# Editing an antibody Fv against a Bacillota N-acetyltransferase

The starting design is an antibody Fv modelled against an N-acetyltransferase from Bacillota.

Target: MEFIHEENRVYIKDEQGELLAEITFPKETDHVCIDHTWVSEKLQGQGIASKLVQEVLKQCKAENLKIRATCSYAKTWFEKHPKEQNWYL

Starting design: VH: EVQLVESGGGLVQPKGSLKLSCAASGFTFSDYSMNWVRQAPGKGLEWVARILSKKYSYATYYADSVKDRFTISRDDSQSMLYLQMNNLKTEDTAMYYCVRKNKGTGYYDYINYFEYWGQGTLVTVSA VL: DIQMTQSTSSLSASLGDRVTISCRASQDIDFDLNWYQQKPDGTVKVLIYYADSLHSGVPSRFSGSGSGTDYSLTISNLEQEDIATYFCQQYNSGPWTFGGGTKLEIK

The two are predicted to dock like this:
């Protein structure tokens, strides 16, 4: 399973080009906002949602950008990962 | 009230076949993925098979231990789940549970647990 | 496959006790862990999902905790109806796998 990276989006497609999972994180002034996390039922129970947040975090660390979230999954993810709280607004 | 009622278990010889049924009521069956989970006597639980809803073209998934021998299917018009078991082995002896996974409202697609369980039906494979 | 280990297969305790049941995953499962109760009559219910969230209608004396590879179910103020076998289950990676179970008995 390979993550495809865009400037403000990470996603997964199947062999037919069907979208299976995505996370979007539009850039705001000096941070990003994770506003959407979605995983197809075809991929549920594979840890994909957590991996998507981790990919955003990896990209944001490389660009020295902080993260806020309006997506409820991402908010909960940061609550459960206190070691990453210094990246979370 | 959600109810799941399994039937069709029994005694069968190795290499034999058996078809299990699960009658569902109390919810819109066609909206849910459905699963079979089994428990060998005195042992833990093992997920066996899953079939997704019509939205996902009834995609099916199987544990390696039963792949190519078991077929999961459903009839949404009758709210029925099935498990066709072929080429049975003594290792397939277990209580078989019909199980409905939780369904979140879009925001919890990544939180997964087996929410409702039937009473089980016993399959005994013995020479 | 992720192996789930409940090192204690059987546990005896007195009414009113506080009991902790442990579960270990063979790799990090990032809170993708559930707890189930199987009563002696064979009925199965989910108690805890996502490591520490209480399912609807489950008494507050049940709680879940843990992270990474190590998780626990705690029952405070043990009651007679808590006689059951308890299973952990991971859904971080397919196939979804269960622990071997911990049978709880009241002295």
């Amino acid at each position: 399973m390979e993550f495809i990276h865009e400037e403000n989006r990470v996603y997964i497609k199947d062999e037919q080009g069907e979208l299976l999972a995505e996370i979007t994180f539009p850039k705001e002034t000096d941070h990003v906002c994770i506003d959407h996390t979605w995983v197809s039922e075809k991929l549920q129970g594979q840890g994909i949602a957590s991996k998507l947040v981790q990919e955003v975090l990896k990209q944001c660390k490389a660009e020295n950008l902080k993260i806020r979230a309006t997506c409820s999954y991402a908010k909960t993810w940061f609550e459960k990962h206190p070691k990453e709280q210094n990246w979370y607004l | 009230e959600v109810q799941l009622v399994e039937s069709g278990g029994g005694l069968v010889q190795p290499k034999g076949s058996l078809k299990l049924s699960c009658a569902a009521s109390g919810f819109t069956f066609s909206d849910y993925s459905m699963n079979w989970v089994r428990q060998a006597p005195g042992k833990g639980l093992e997920w066996v098979a899953r079939i997704l809803s019509k939205k996902y073209s009834y995609a099916t998934y199987y544990a390696d231990s039963v792949k190519d021998r078991f077929t999961i299917s459903r009839d949404d018009s009758q709210s029925m789940l099935y498990l066709q078991m072929n080429n049975l082995k003594t290792e397939d002896t277990a209580m078989y549970y019909c199980v409905r996974k939780n369904k979140g409202t879009g925001y919890y697609d990544y939180i997964n647990y087996f929410e409702y369980w039937g009473q089980g039906t016993l399959v005994t494979v013995s020479a | 496959d992720i192996q789930m280990t409940q090192s204690t297969s059987s546990l005896s305790a007195s009414l009113g006790d506080r009991v902790t049941i442990s579960c270990r995953a063979s790799q990090d499962i990032d809170f993708d862990l559930n707890w189930y109760q199987q009563k002696p009559d064979g009925t199965v219910k989910v108690l805890i999902y996502y490591a520490d969230s209480l399912h609807s209608g489950v008494p507050s004396r049940f709680s879940g905790s843990g992270s990474g590879t190590d998780y626990s179910l705690t029952i405070s103020n043990l009651e007679q109806e808590d006689i059951a076998t308890y299973f952990c289950q991971q859904y971080n990676s397919g196939p979804w796998t269960f622990g071997g179970g911990t049978k709880l008995e009241i002295k």

All structures and effects on binding described here come from computation, not experiment. Numbering is sequential along each chain. Binder residues are marked heavy or light, and unmarked residues are the target's.

Heavy Ser33, Leu52 and Tyr56 gather around the helical Glu41 and Lys42. Heavy Lys101 and Asp109 hydrogen-bond to Gln44 in the following loop, while light Trp96 and Asn92 bond to the backbone at Gly45 and Gly47. Heavy Tyr110 rests against Ala49 and Tyr73, and light CDR1 and CDR2 reach Ser50, Thr76, Lys80 and His81.

## Round 1: heavy S33K/N112T

These edits are predicted to be strongly harmful. Originally, heavy Ser33 hydrogen-bonds to Glu41, and heavy Asn112 grazes Gln44 and Gly45. Lysine may be too long for the serine's place despite its complementary charge, but the variant cannot be placed reliably, leaving the cause uncertain.

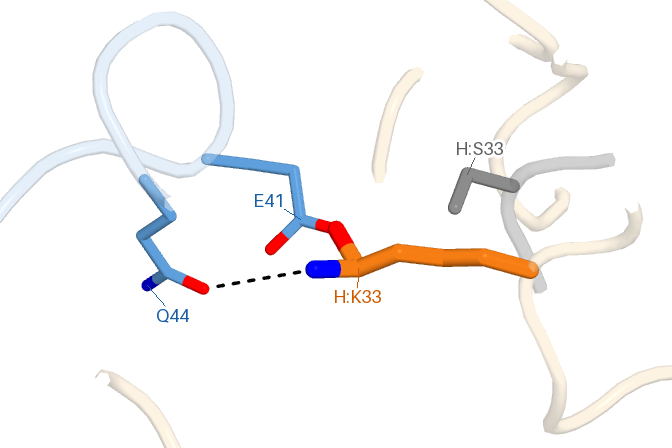
Heavy S33K near Glu41 and Gln44, with the old side chain gray, the new one orange and target residues blue. The close-ups each come from a single predicted structure, whose polar contacts are dashed; the text goes by what most predictions agree on, which may be fewer bonds.

## Round 2: heavy Y107D/D109P

This pair is predicted to be harmless but no improvement, and is not kept. Heavy Pro109 trades a backbone hydrogen bond to Gln44 for packing against Tyr73, while heavy residue 107 remains peripheral. Heavy Tyr110 switches its hydrogen bonding from Tyr73 to Thr37 and Trp38, so gains and losses may cancel.

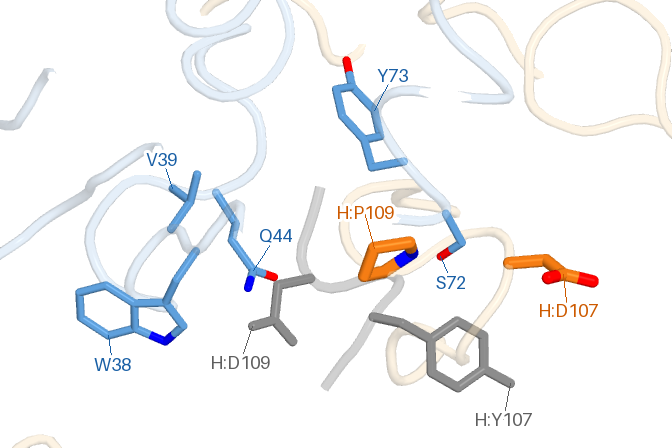
Heavy Y107D/D109P with Trp38, Val39, Gln44, Ser72 and Tyr73.

## Round 3: heavy D109T and light D30T

The two threonines are predicted to destabilize the complex greatly. Heavy Thr109 retains the backbone bond to Gln44, but light Thr30 loses the aspartate's hydrogen bonds to Ser50 and His81. A carboxylate can probably bridge these residues where a single hydroxyl cannot.

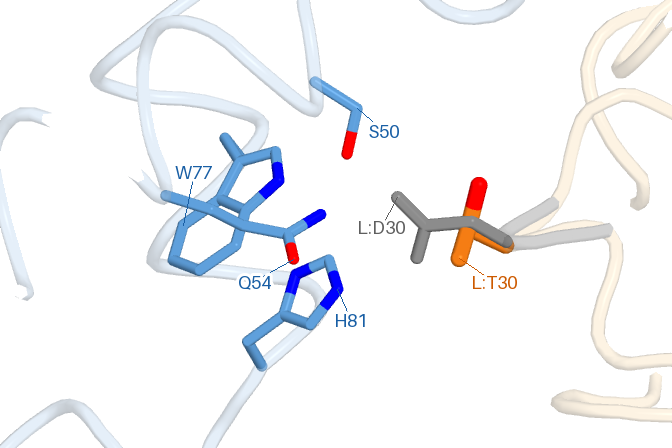
Light D30T with Ser50, Gln54, Trp77 and His81.

## Round 4: heavy L52I and light Y50G

These substitutions are expected to hurt. Heavy Ile52 keeps the leucine's contact with Glu41 but not Lys42. Light Gly50 lacks the ring that lay against Thr76 and Lys80. Both changes reduce packing on target helices, a plausible cost.

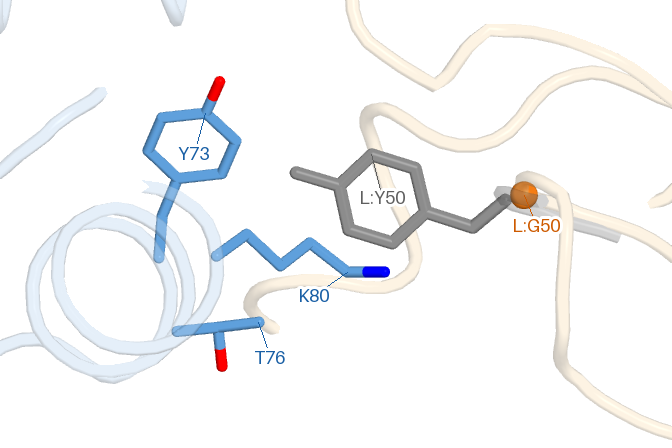
Light Y50G with Tyr73, Thr76 and Lys80.

## Round 5: heavy G104Y/Y107D

This combination is predicted to be helpful and becomes the current lead. Where heavy Gly104 has no steady contact, tyrosine hydrogen-bonds to the backbone of Val39, Ser40 and Glu41 and lies against Ser40, Glu41 and Gln44. A hydroxyl-bearing ring plausibly suits this exposed backbone. Heavy Gly106 gains a backbone bond with Val39. Heavy Asp107 only brushes Thr37 and Trp38, although it may influence loop shape.

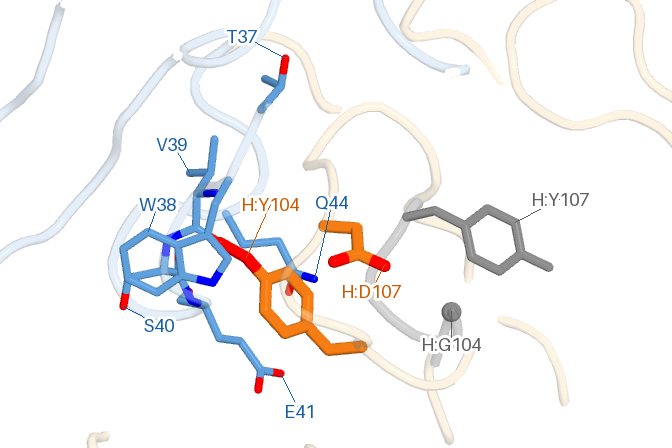
Heavy G104Y/Y107D with Thr37 through Glu41 and Gln44, the old binder overlaid on the new pose.

## Round 6: heavy Y104G/D109A

The pair is predicted to destabilize the complex relative to the current lead. Heavy Gly104 replaces the tyrosine's network with a backbone bond to Gln44, and heavy Gly106 releases Val39. Heavy Ala109 gives up the aspartate's packing against Val39 and Ala49 and its bonds to the Ile48 and Ala49 backbone. Either loss could contribute.

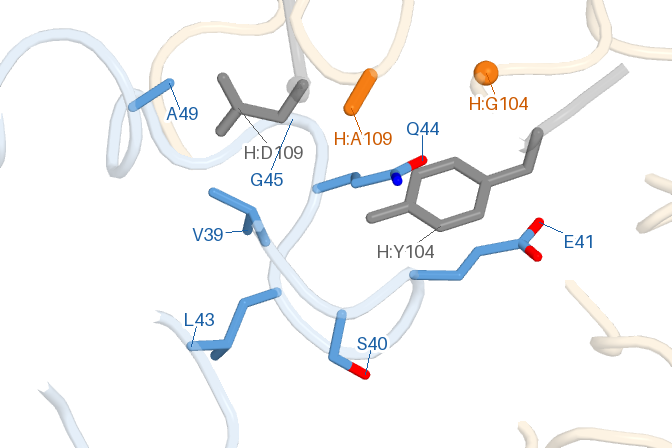
Heavy Y104G/D109A with Val39, Ser40, Glu41, Gln44 and Ala49.

## Round 7: heavy S33P and light D52K

These edits are expected to hurt badly. Heavy Pro33 has no hydroxyl to maintain the bond to Glu41. Light Lys52 replaces a salt bridge to Lys80 with a nearby positive charge, probably turning attraction into repulsion.

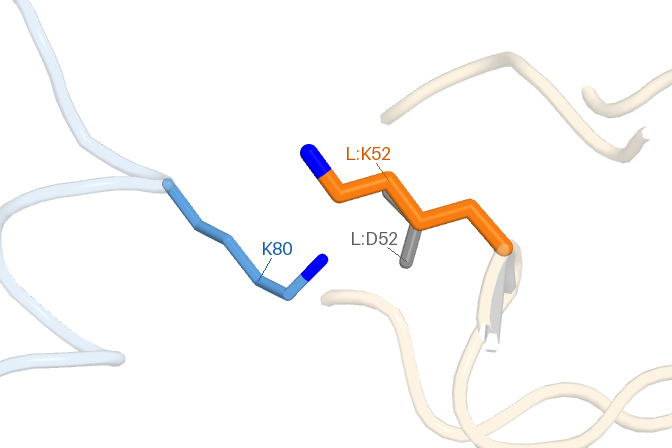
Light D52K with Lys80.

## Round 8: heavy G106F and light S93L

This pairing is predicted to be harmful. Heavy Phe106 loses the glycine's backbone bonds to Trp38 and Val39, and light Leu93 loses the serine's backbone bond with Gly45. Larger side chains may keep the main chains from approaching closely.

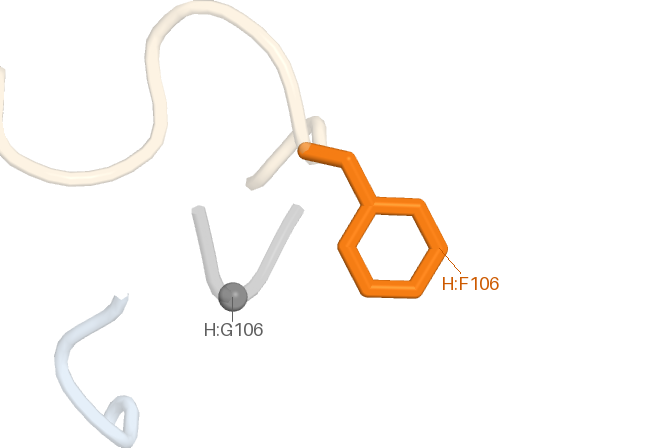
Heavy G106F, the old binder overlaid on the new pose, with no target residue near enough to draw.

## Round 9: heavy Y56D/D109A

Together these are predicted to stabilize the complex, and both join the current lead. Heavy Asp56 still meets Lys42 but exchanges packing against Glu41 for a like charge beside it. Heavy Ala109 keeps Val39 while giving up Ile48 and Ala49. The contacts do not explain the gain.

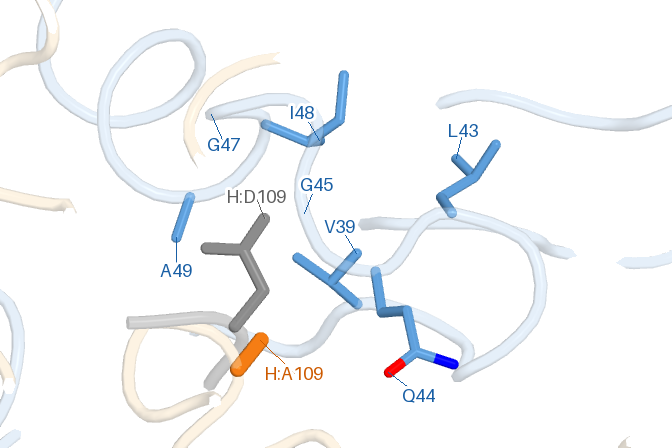
Heavy D109A with Val39, Gln44, Ile48 and Ala49.

## Round 10: light N92L/W96L

The two leucines are predicted to be very harmful. Light Leu92 preserves the backbone bond with Gly47 and adds one with Gln46. Light Leu96, however, loses the tryptophan's packing against Gln44 and Gly45 and its bond to the Gly45 backbone. An indole's flat face and NH donor seem better suited to this glycine-rich loop.

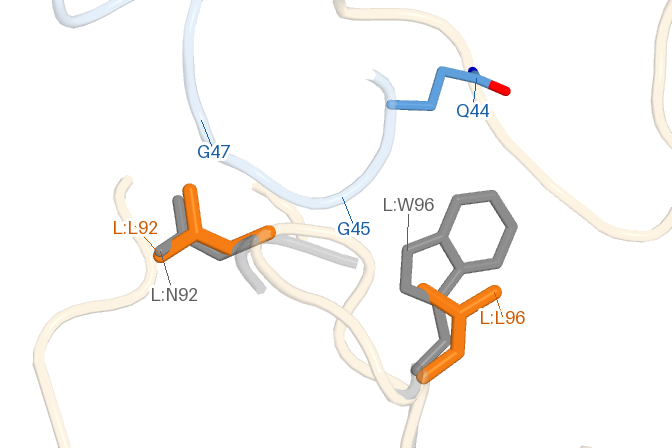
Light N92L/W96L with Gln44, Gly45 and Gly47.

## Round 11: heavy R50K/Y104F

These changes are predicted to destabilize the complex severely. Heavy Lys50 only grazes Gln44, against which the arginine packs. Heavy Phe104 loses all steady contact, including the bonds to the Val39 and Ser40 backbone, suggesting that the tyrosine's hydroxyl holds its ring in place.

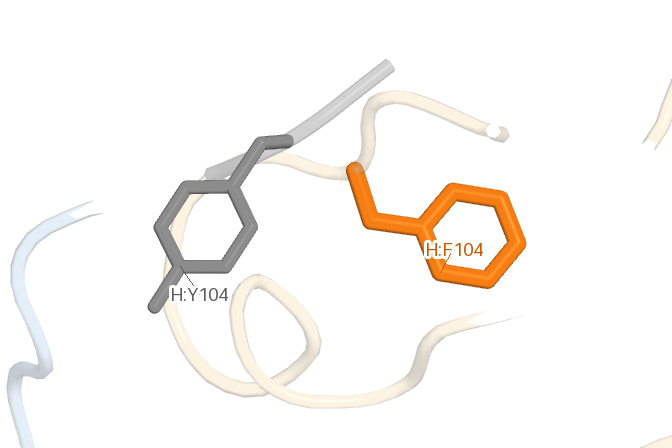
Heavy Y104F, the old binder overlaid on the new pose, with no target residue within drawing range.

## Round 12: heavy D107A and light N92A

The two alanines are expected to hurt considerably. Direct contacts offer little explanation: heavy residue 107 stays marginal, and light Ala92 keeps the backbone bond with Gly47. Heavy Tyr104 does lose its bonds to Val39 and Ser40, so the effect may be indirect, through the shape of heavy CDR3.

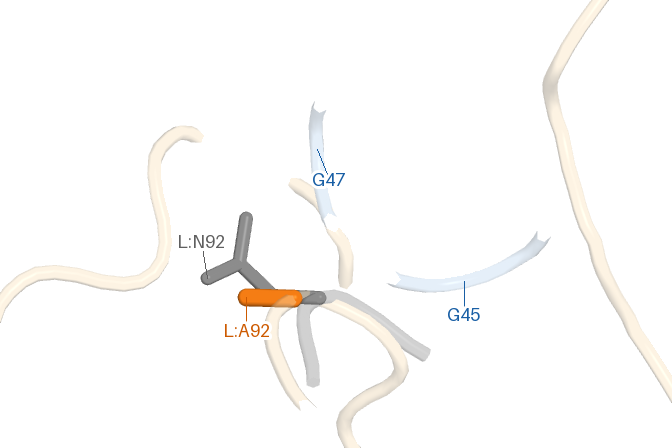
Light N92A with Gly45 and Gly47.

## Round 13: heavy Y108Q/N112V

These edits are expected to help, and the current lead takes both. Heavy Gln108 hydrogen-bonds to Ser72, which the tyrosine only skims, and heavy Val112 turns a glancing contact with Gln44 into packing. Heavy Lys101 also gains a salt bridge to Glu41. A flexible amide and a compact nonpolar group may both fit better, but their contributions cannot be separated.

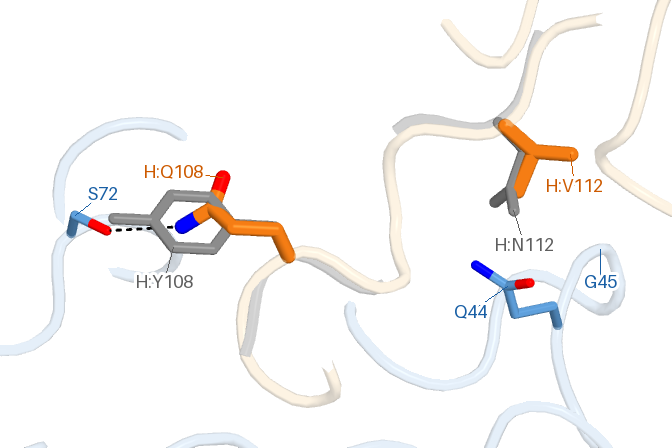
Heavy Y108Q/N112V with Gln44, Gly45 and Ser72.

## Round 14: heavy A109Y/Y110F

This combination is predicted to be harmful. Heavy Tyr109 extends its packing beyond Val39 to Thr37, Trp38 and Ala49, and heavy Phe110 stays against Tyr73. Yet heavy Gly106 loses its bond with Val39, and heavy Tyr104 its bond to Glu41. The added ring may displace more useful contacts.

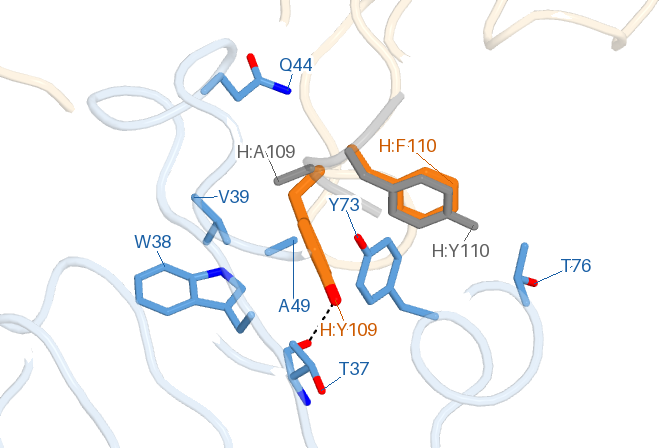
Heavy A109Y/Y110F with Thr37, Trp38, Val39, Gln44, Ala49 and Tyr73.

## Round 15: heavy G106F and light N92L

The pair is predicted to destabilize the complex greatly. Heavy Phe106 again forfeits the backbone bond with Val39, and heavy Gln108 loses its bond to Ser72. Light Leu92 keeps its Gly47 bond and adds one with Gln46. As in round 8, bulk may distort heavy CDR3, though neither edit is tested alone.

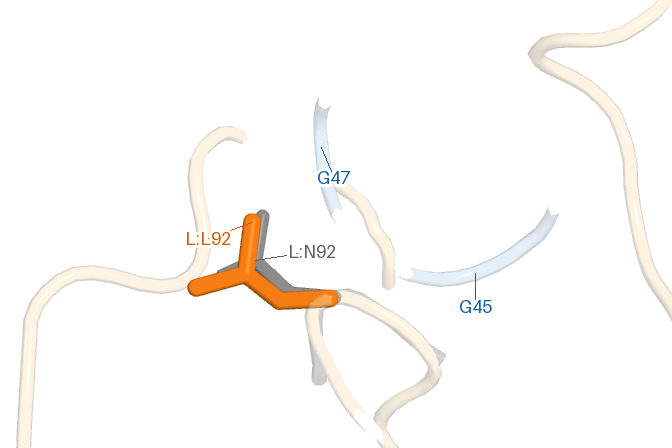
Light N92L with Gly45 and Gly47.

## Round 16: heavy Y104Q/I111T

These substitutions are expected to hurt. Heavy Gln104 engages Gln44 but abandons Val39 through Glu41, while heavy Thr111 loses the isoleucine's faint contact with Gln44. A polar group without the ring apparently cannot cover the same stretch.

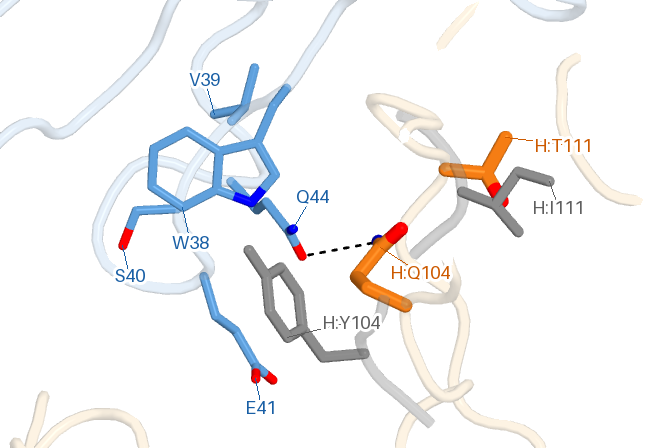
Heavy Y104Q/I111T with Trp38 through Glu41 and Gln44.

## Final design: heavy Y56D/G104Y/Y107D/Y108Q/D109A/N112V

The best design combines rounds 5, 9 and 13, with the light chain unchanged. Its interface is confidently modelled and predicted to be far more favorable than the starting one.

Final design: VH: EVQLVESGGGLVQPKGSLKLSCAASGFTFSDYSMNWVRQAPGKGLEWVARILSKKDSYATYYADSVKDRFTISRDDSQSMLYLQMNNLKTEDTAMYYCVRKNKYTGDQAYIVYFEYWGQGTLVTVSA VL: DIQMTQSTSSLSASLGDRVTISCRASQDIDFDLNWYQQKPDGTVKVLIYYADSLHSGVPSRFSGSGSGTDYSLTISNLEQEDIATYFCQQYNSGPWTFGGGTKLEIK

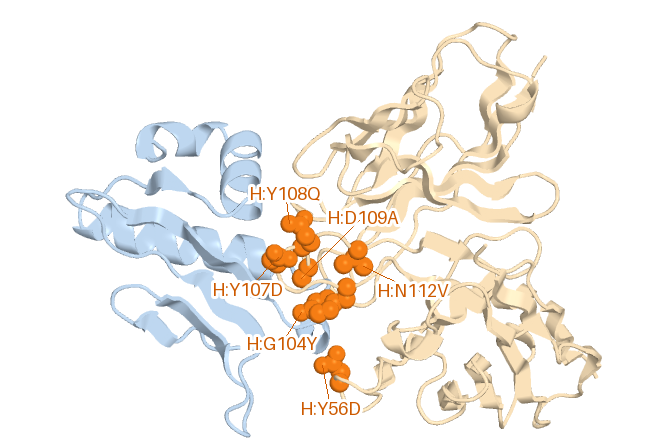
The final complex, with the target pale blue, the binder pale orange and changed side chains as orange spheres.

## What this target wants from a binder

Because edits come in pairs, preferences at single positions are inferred. The predictions favor engaging the backbone from Val39 to Gly47, with tyrosine at heavy 104, glycine at heavy 106 and tryptophan at light 96. Nearby, they favor heavy Gln108 facing Ser72 and compact heavy Ala109 and Val112 against Val39 and Gln44.

They also favor keeping complementary polar partners: heavy Ser33, Lys55 and Lys101 for Glu41, light Asp30 for Ser50 and His81, and light Asp52 for Lys80, with the ring of light Tyr50 alongside. They disfavor a positive charge beside Lys80, bulk at heavy 106, and loss of either the ring or the hydroxyl at heavy 104. Added contacts are not predicted to pay when they disrupt the backbone bonding around Val39.